The target was a bacterial cupin domain with the sequence: MSTDEYYFKEGCFIQEWHNAPDDETVSVAHVRVEPRQTTKLHALTATTERYIMLQGRGQVTVGSKSWLVEAGDVVVIPPDQAQAIENLEDQDLVFLAVCTPRFDIENYQELQP

The starting minibinder had the sequence: MKYYPPLIKQKNGKIYILETLPDDDGKYPVWHIAIDKDGNIEIEIKKVDSPSKEELEKRFEEYIKKRQ

Modelled complex:
């Protein structure tokens, strides 16, 4: 089956479910992290991001704190905070990324080369 | 293994999502999600035994209607 999924530089696969110029308030992306992979540390300028965990178990880092998350958990990442997530399992880690305001690549800050 | 495309609808300033993940033997955790303009999230999860596409669409419509 063909999808609009693409590999993003932080180390995950992204499918944009809602990210439209005529709705500046919010975006939603489906995110898939392959088994045992960790996304690169990054931050979003002036953007609150929320992960809605759908499948698997991970260790999320927000700022200087790290903790375990699993399906059903919601992670809130305040603006400008460092973020990364590690897939702790041999299956895909799947979550929705909800950004308010909408995700804009111009706000993406690489914190790990 | 059955794949169900997600159902997504924007209505009255909210985004509604139904997502159905693969499971092991026809049992599916069906996620009903509502997201408002401020990013507030409401989630209801119901495990459904071997749902049809039509059943998922009906559940989605009922979820949206209930929240109007």
């Amino acid at each position: 089956m063909s999808t609009d999924e693409y590999y993003f530089k932080e180390g995950c696969f992204i499918q944009e479910w809602h990210n439209a110029p005529d709705d500046e308030t919010v975006s939603v992306a489906h995110v898939r992290v392959e088994p045992r992979q960790t996304t690169k540390l990054h931050a979003l300028t002036a953007t609150t991001e929320r992960y809605i965990m759908l499948q698997g178990r991970g260790q999320v880092t927000v700022g200087s704190k790290s903790w375990l998350v699993e399906a059903g958990d919601v992670v809130v990442i305040p603006p400008d905070q460092a973020q990364a997530i590690e897939n702790l399992e041999d299956q895909d880690l799947v979550f929705l990324a909800v950004c308010t305001p909408r995700f804009d690549i111009e706000n993406y800050q690489e914190l790990q080369p | 293994m059955k794949y169900y495309p997600p159902l997504i609808k924007q209505k009255n300033g909210k985004i509604y999502i139904l997502e159905t993940l693969p499971d092991d033997d026809g049992k599916y955790p069906v996620w009903h999600i509502a997201i408002d303009k401020d990013g507030n999230i409401e989630i209801e999860i119901k495990k459904v035994d071997s749902p049809s596409k039509e059943e998922l669409e009906k559940r989605f419509e009922e979820y949206i209607k209930k929240r109007q």

All structures and changes in binding were predicted, and none was measured.

The first variant carried the replacement W31Q, which was predicted to leave the binder holding the target far less tightly than the template (the best design so far, initially the starting one). Trp31, on the binder's third strand, had rested against target Leu54 and Gly72. With glutamine, the binder could not be placed reliably, suggesting that a smaller, polar side chain was a poor substitute for the broad indole ring.

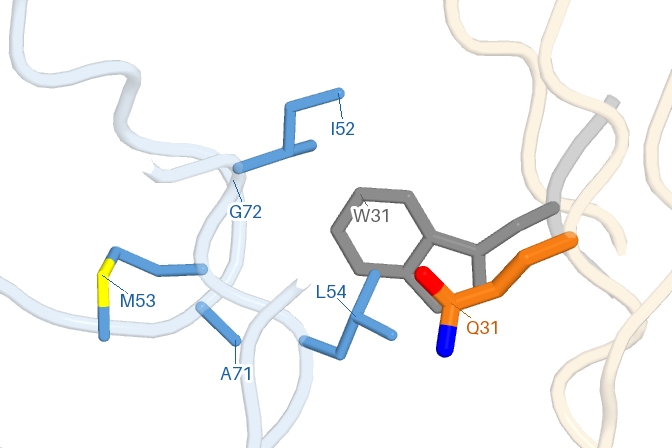
W31Q is shown with the old side chain in gray, the new one in orange and target Ile52, Met53, Leu54, Ala71 and Gly72 in blue. Dashes in these pictures mark polar contacts in a single prediction; the discussion ignores those that don't recur across predictions.

With I17F included, the binder was expected to underperform the template. Ile17, on the binder's second strand, lay against target Trp17. Phenylalanine kept that contact and also reached target Val28, while binder Leu21 lost its contact with target Leu54. The larger ring may have shifted the fit of the surrounding sheet.

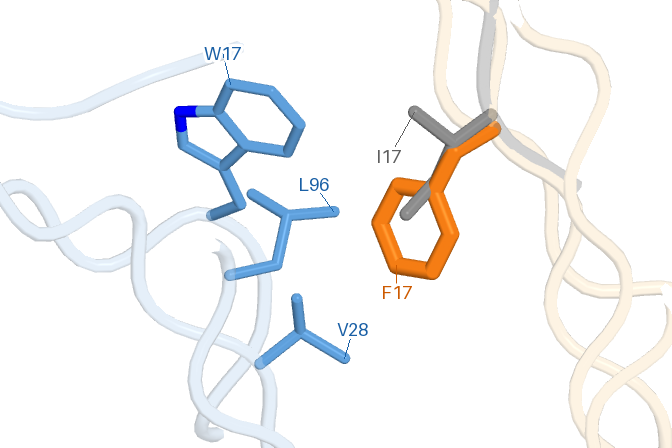
I17F is shown beside target Trp17, Val28 and Leu96.

Against the template, I33T gave far weaker predicted binding. Ile33, on the binder's third strand, had made a hydrophobic contact with target Ile52, and the variant had no dependable docked position. Threonine retains the branched shape of isoleucine but is shorter and bears a hydroxyl, so the site probably needed the full nonpolar side chain.

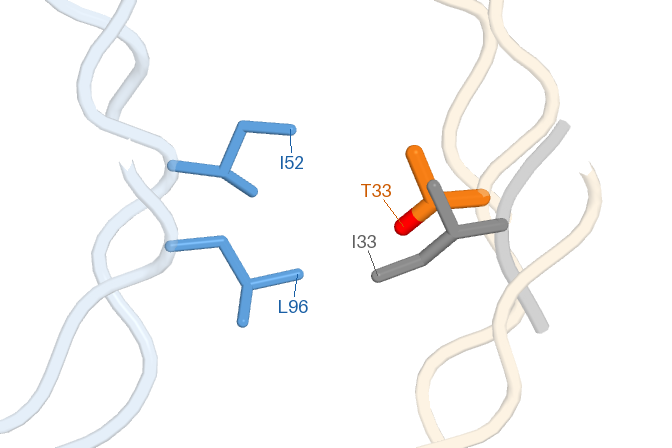
I33T is shown with target Ile52 and Leu96.

The I15R/I43L variant's predicted engagement with the target faded sharply. Binder Ile15, on the second strand, had contacted target His18 and Val26, whereas binder Ile43, on the fourth, had only grazed target Ile52 and Val74. The new complex was too uncertain to interpret. A long, charged arginine at a packed position was a plausible cause, although neither replacement was tested alone.

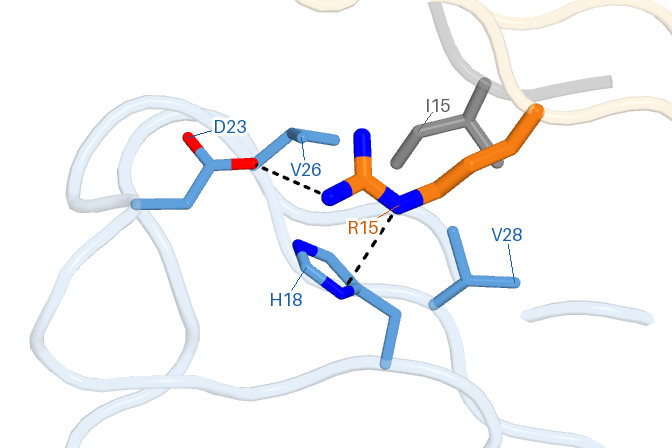
I15R is shown among target His18, Asp23, Val26 and Val28.

Computed binding of the target deteriorated after E19D/K37I. Glu19, on the binder's second strand, had leaned against target Trp17, and the binder's loop residue Lys37 against target Thr25. Aspartate shortens the reach of the first, and isoleucine removes the charge and flexibility of the second. No reliable arrangement emerged, and the two effects could not be separated.

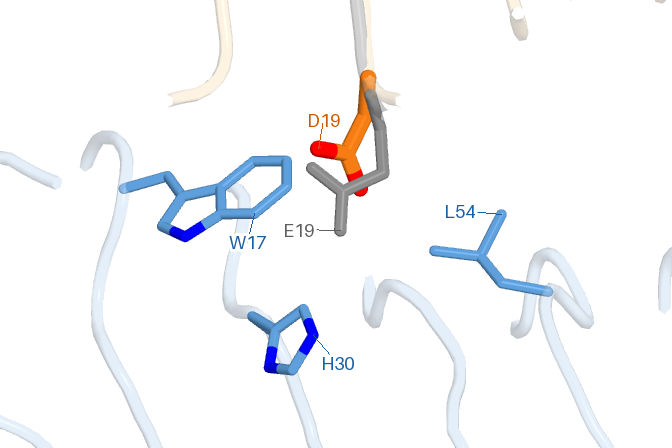
E19D is shown with target Trp17, His30 and Leu54.

The binder carrying P6Q fell short of the template in predicted binding. Pro6, in a loop before the binder's first strand, touched target Trp17, and glutamine did so too, so the contacts did not explain the decline. Proline's rigid ring may have steadied the loop or suited the aromatic surface better than a flexible amide.

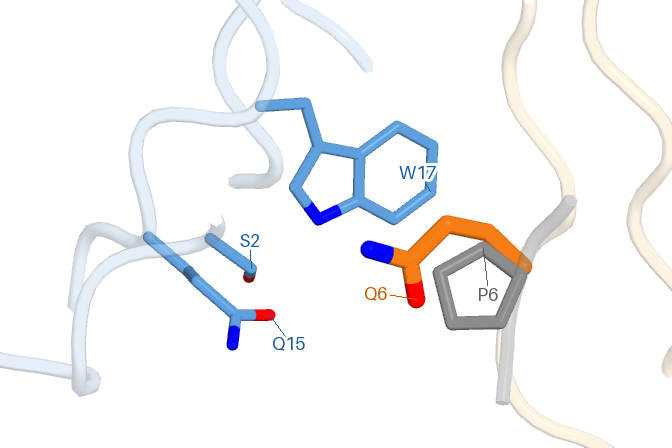
P6Q is shown near target Ser2, Gln15 and Trp17.

Y3W/I17Y was predicted to leave the binder attached much less tightly than the template. The binder's loop residue Tyr3 had no persistent target contact, while its Ile17 sat against target Trp17. The variant's placement was uncertain. Tyrosine at position 17 may have added the cost of burying a hydroxyl to the bulk already disfavored with phenylalanine, but a contribution from Y3W could not be excluded.

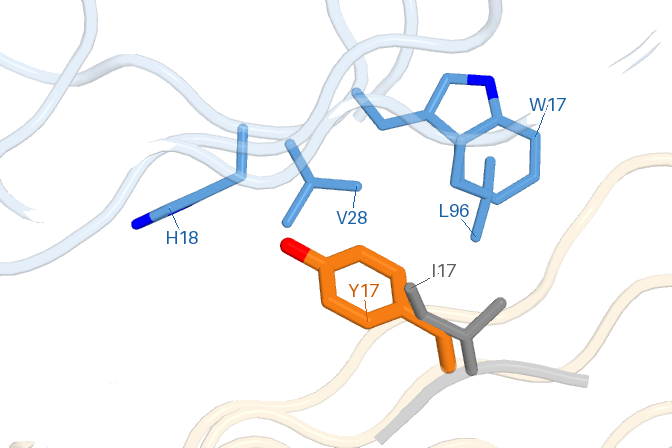
I17Y is shown with target Trp17, His18, Val28 and Leu96.

As long as it included Q10V, the binder was expected to trail the template. Gln10, on the binder's first strand, formed a hydrogen bond with Asp23 in a target loop. Valine has no side-chain donor and merely brushed target His18, so the loss of that polar link probably accounted for the decline.

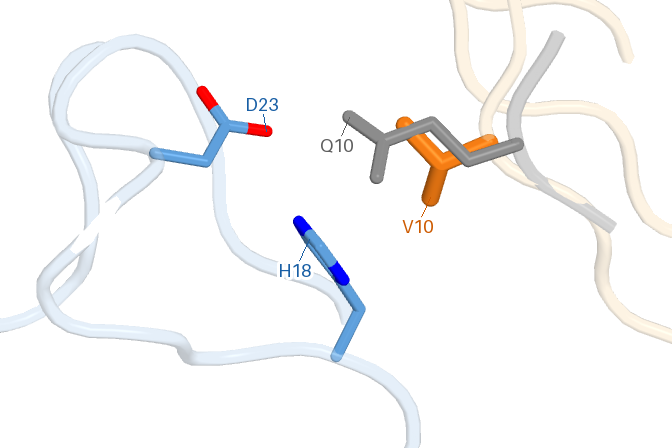
Q10V is shown beside target His18 and Asp23.

Compared with the template, I8E/Q10R was weaker in modelled binding. On the binder's first strand, Ile8 had contacted target Trp17 and Gln10 had bonded to target Asp23, but the new contacts could not be established. Arginine could in principle pair with the aspartate, whereas glutamate would bring a negative charge to a largely nonpolar ring. Either replacement, or both, could have been responsible.

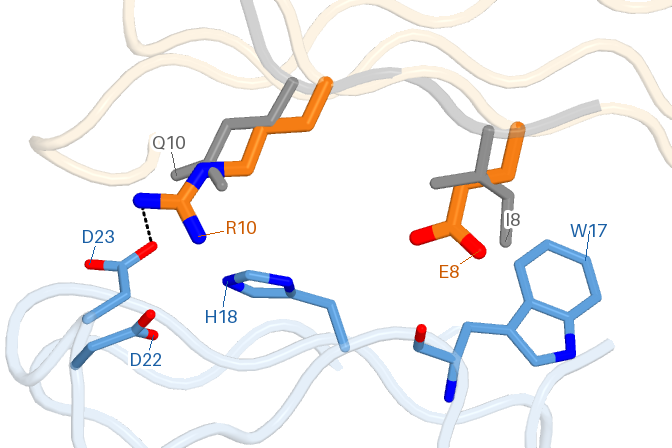
I8E/Q10R is shown with target Trp17, His18, Asp22 and Asp23.

The I17E/L21K variant's computed engagement with the target fell steeply. Binder Ile17 had covered part of target Trp17, and Leu21, in the binder's following loop, had met target Leu54. Both hydrophobic side chains became charged, and no trustworthy complex resulted. The cost of stripping water from charged groups offered a likely explanation, without singling out either position.

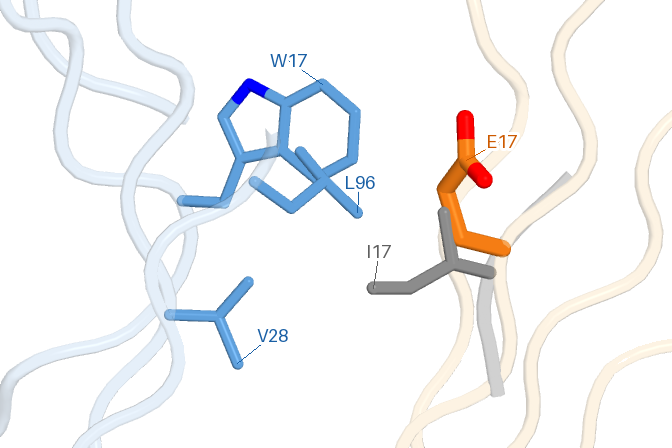
I17E is shown beside target Trp17, Val28 and Leu96.

Predicted binding of the target improved after Q10K/I15L, and this variant became the template. In place of glutamine's hydrogen bond, binder Lys10 lay along target Asp23, formed a salt bridge with it and donated a hydrogen bond to target Thr25. Binder Leu15 kept the contact with target His18 but not with Val26, and binder Leu21 parted from target Leu54. The richer polar pairing plausibly outweighed these losses, though the lysine's effect was not isolated from the leucine's.

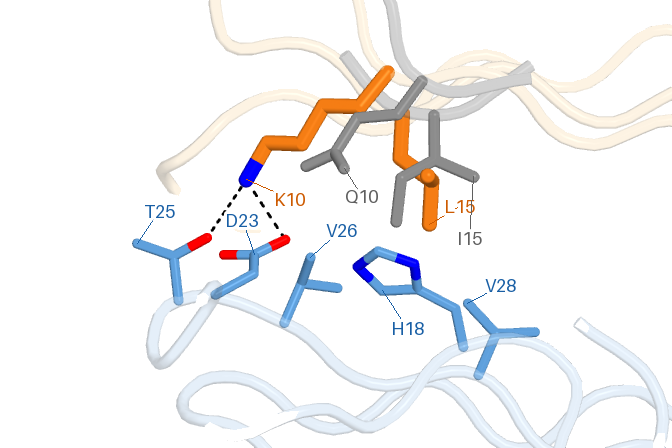
Q10K/I15L is shown with target His18, Asp23, Thr25, Val26 and Val28.

With W31L included, the binder was expected to fall far behind the new template. Where binder Trp31 had spanned target Leu54 and Gly72, leucine only skimmed Leu54. A contact that the template made between binder Ile8 and target Met1 also disappeared. Taken with the glutamine result, this suggested that position 31 needed a large surface and that hydrophobic character alone was insufficient.

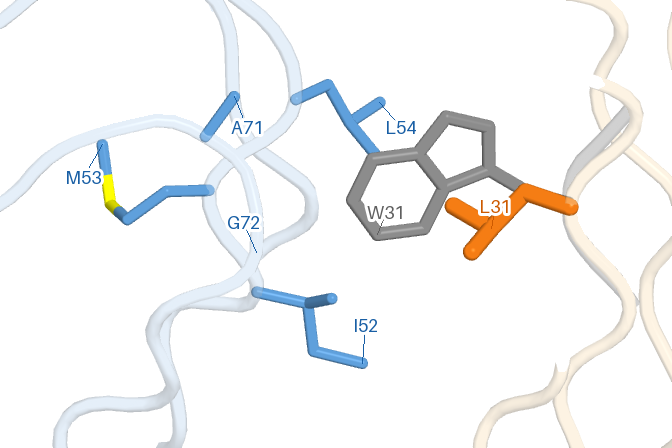
W31L is shown with target Ile52, Met53, Leu54, Ala71 and Gly72.

Relative to the template, W31V/I41E was far weaker in predicted binding. Valine removed the ring that had covered target Leu54 and Gly72, and glutamate replaced Ile41, on the binder's fourth strand, which had nestled against target Arg50 and Ile52. The binder could not be positioned with confidence, so there was no evidence for a salt bridge to that arginine. Loss of the tryptophan could have sufficed, leaving the effect of I41E unresolved.

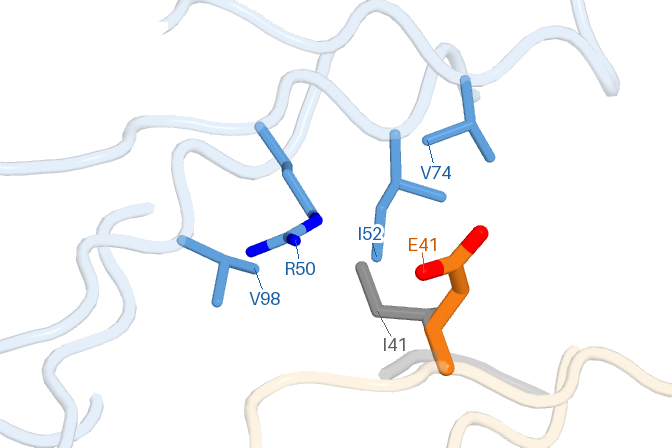
I41E is shown with target Arg50, Ile52, Val74 and Val98, with the variant laid onto the template's pose.

The W31L/K53E variant's modelled engagement with the target dropped markedly. Binder Leu31 again made only glancing contact with target Leu54 and none with Gly72, and binder Ile8 again lost target Met1. Position 53, in the binder's helix, had no lasting target contact as either lysine or glutamate. The charge reversal evidently did not make up for the missing tryptophan.

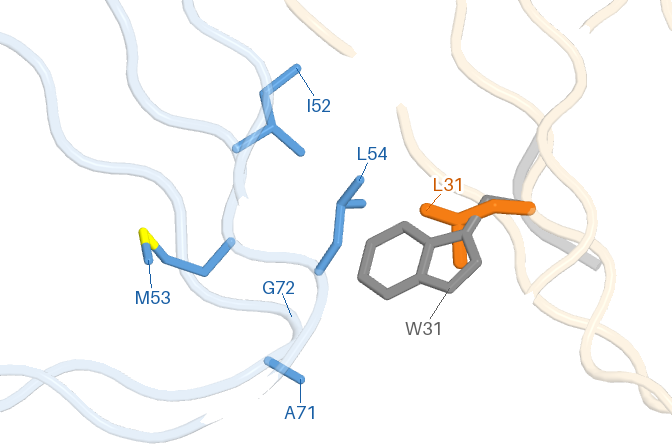
The W31L replacement is shown near target Ile52, Met53, Leu54, Ala71 and Gly72.

Computed binding of the target worsened after G39A. Gly39, on the binder's fourth strand, made a backbone hydrogen bond to target Arg50. Alanine preserved that bond and added a contact with target Thr100, so the contacts alone did not account for the result. The methyl group may have crowded a close approach or strained a backbone shape more accessible to glycine.

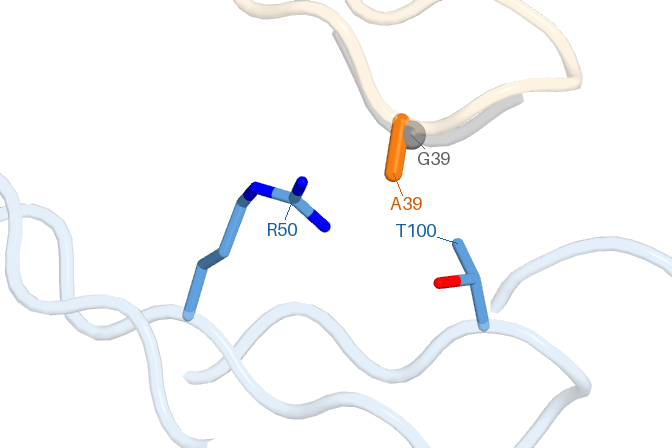
G39A is shown with target Arg50 and Thr100.

The binder carrying L15F/I17V greatly underperformed the template in predicted binding. On its second strand, Phe15 kept target His18 and gained target Val28, while Val17 kept target Trp17 but lost the Val28 contact that Ile17 made in this template. Binder Lys10 also lost its close packing with target Asp23 and its hydrogen bond to target Thr25. Moving bulk from position 17 to position 15 may therefore have disturbed the neighboring polar contacts.

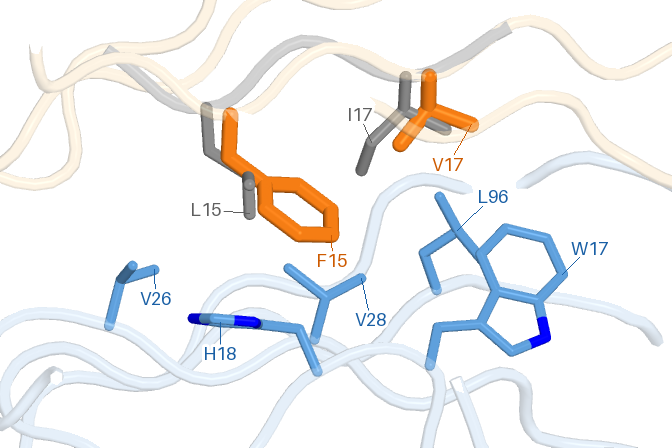
L15F/I17V is shown among target Trp17, His18, Val26, Val28 and Leu96.

W31L/R59Y was predicted to leave the binder with a far looser hold than the template. Binder Leu31 once more scarcely reached target Leu54, and position 59 in the binder's helix made no consistent target contact before or after. Binder Leu21 regained its contact with target Leu54, but this apparently could not stand in for the indole's coverage of that residue and target Gly72.

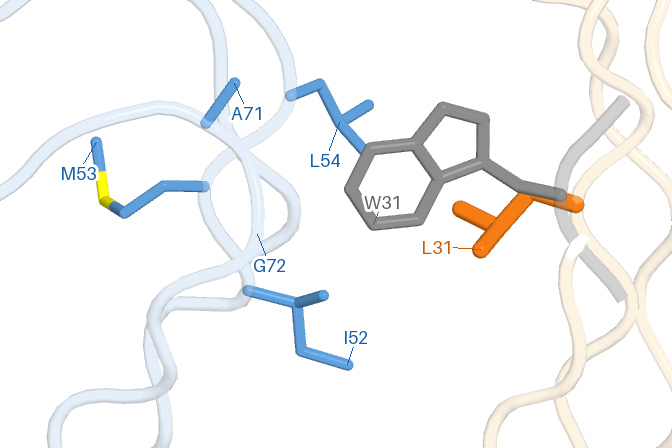
W31L is shown alongside target Ile52, Met53, Leu54, Ala71 and Gly72.

With D23E included, the binder was expected to outbind the template, and the replacement was carried forward. The binder's own Asp23 lay in a loop and, like the glutamate that replaced it, had no stable contact with the target. Nearby, binder Leu21 came back against target Leu54. The longer side chain may have adjusted the loop while conserving its charge, but no direct contact explained the gain.

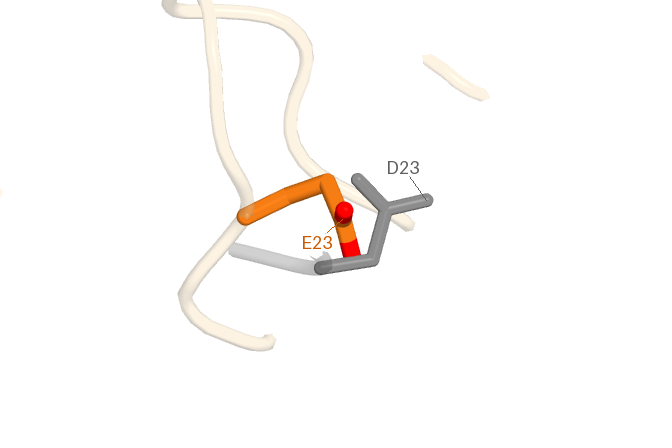
D23E is shown in the binder, with no target residue close enough to be drawn.

Against that template, E19H gave stronger predicted binding and was also retained. Glutamate and histidine at this second-strand position both contacted target Trp17, and the only change elsewhere was that binder Ile8 lost target Met1. A mostly neutral, aromatic imidazole may have suited the indole better than a carboxylate did, a reading compatible with the earlier decline of the variant containing aspartate.

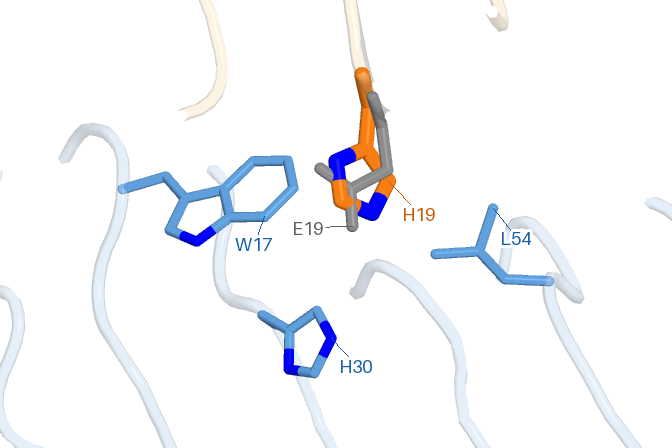
E19H is shown with target Trp17, His30 and Leu54.

The best design overall combined Q10K/I15L/E19H/D23E and was predicted to bind far better than the starting design, with a confidently modelled interface. Its sequence was: MKYYPPLIKKKNGKLYILHTLPEDDGKYPVWHIAIDKDGNIEIEIKKVDSPSKEELEKRFEEYIKKRQ

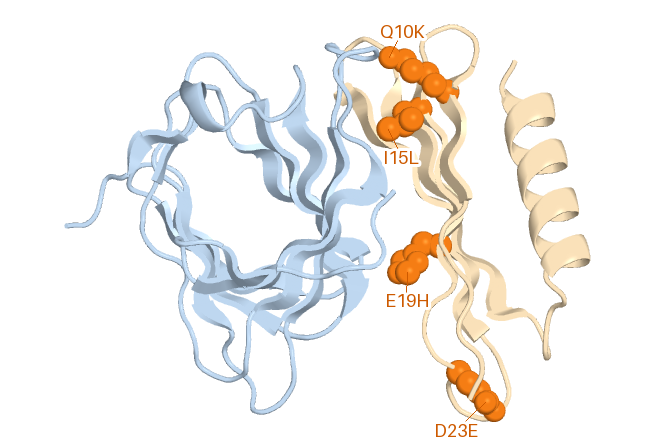
The final complex is shown with the target in pale blue, the binder in pale orange and the side chains that differ from the start as orange spheres.

Taken together, the predictions favored a binder sheet presenting closely fitted, mostly nonpolar side chains to the target's strands. One patch centered on target Trp17, which was met by binder Pro6, Ile8, Ile17 and His19. Single replacements supported proline over glutamine at position 6, isoleucine over phenylalanine at 17 and histidine over glutamate at 19. A second patch called for the broad ring of binder Trp31 over target Leu54 and Gly72, and for hydrophobic Ile33 against target Ile52. Beside these, binder Ile35 met target Val98 and binder Ile41 met target Arg50 and Ile52, although neither was varied alone. Glycine was preferred to alanine at binder position 39, where the backbone bonded to target Arg50.

At the target loop bearing Asp23 and Thr25, the predictions favored a hydrogen-bond donor at binder position 10. The best combination tried was a positively charged lysine there with binder Leu15, which contacted target His18 and Val26 in the final complex. Glutamate at binder position 23 was also favored, apparently indirectly. The changes to avoid were shrinking Trp31, making Ile33 polar, removing the donor at position 10 and, on the less certain evidence of paired replacements, putting charges at the binder's hydrophobic contact positions or shifting bulk from position 17 to 15. An added contact was not in itself a sign of better predicted binding.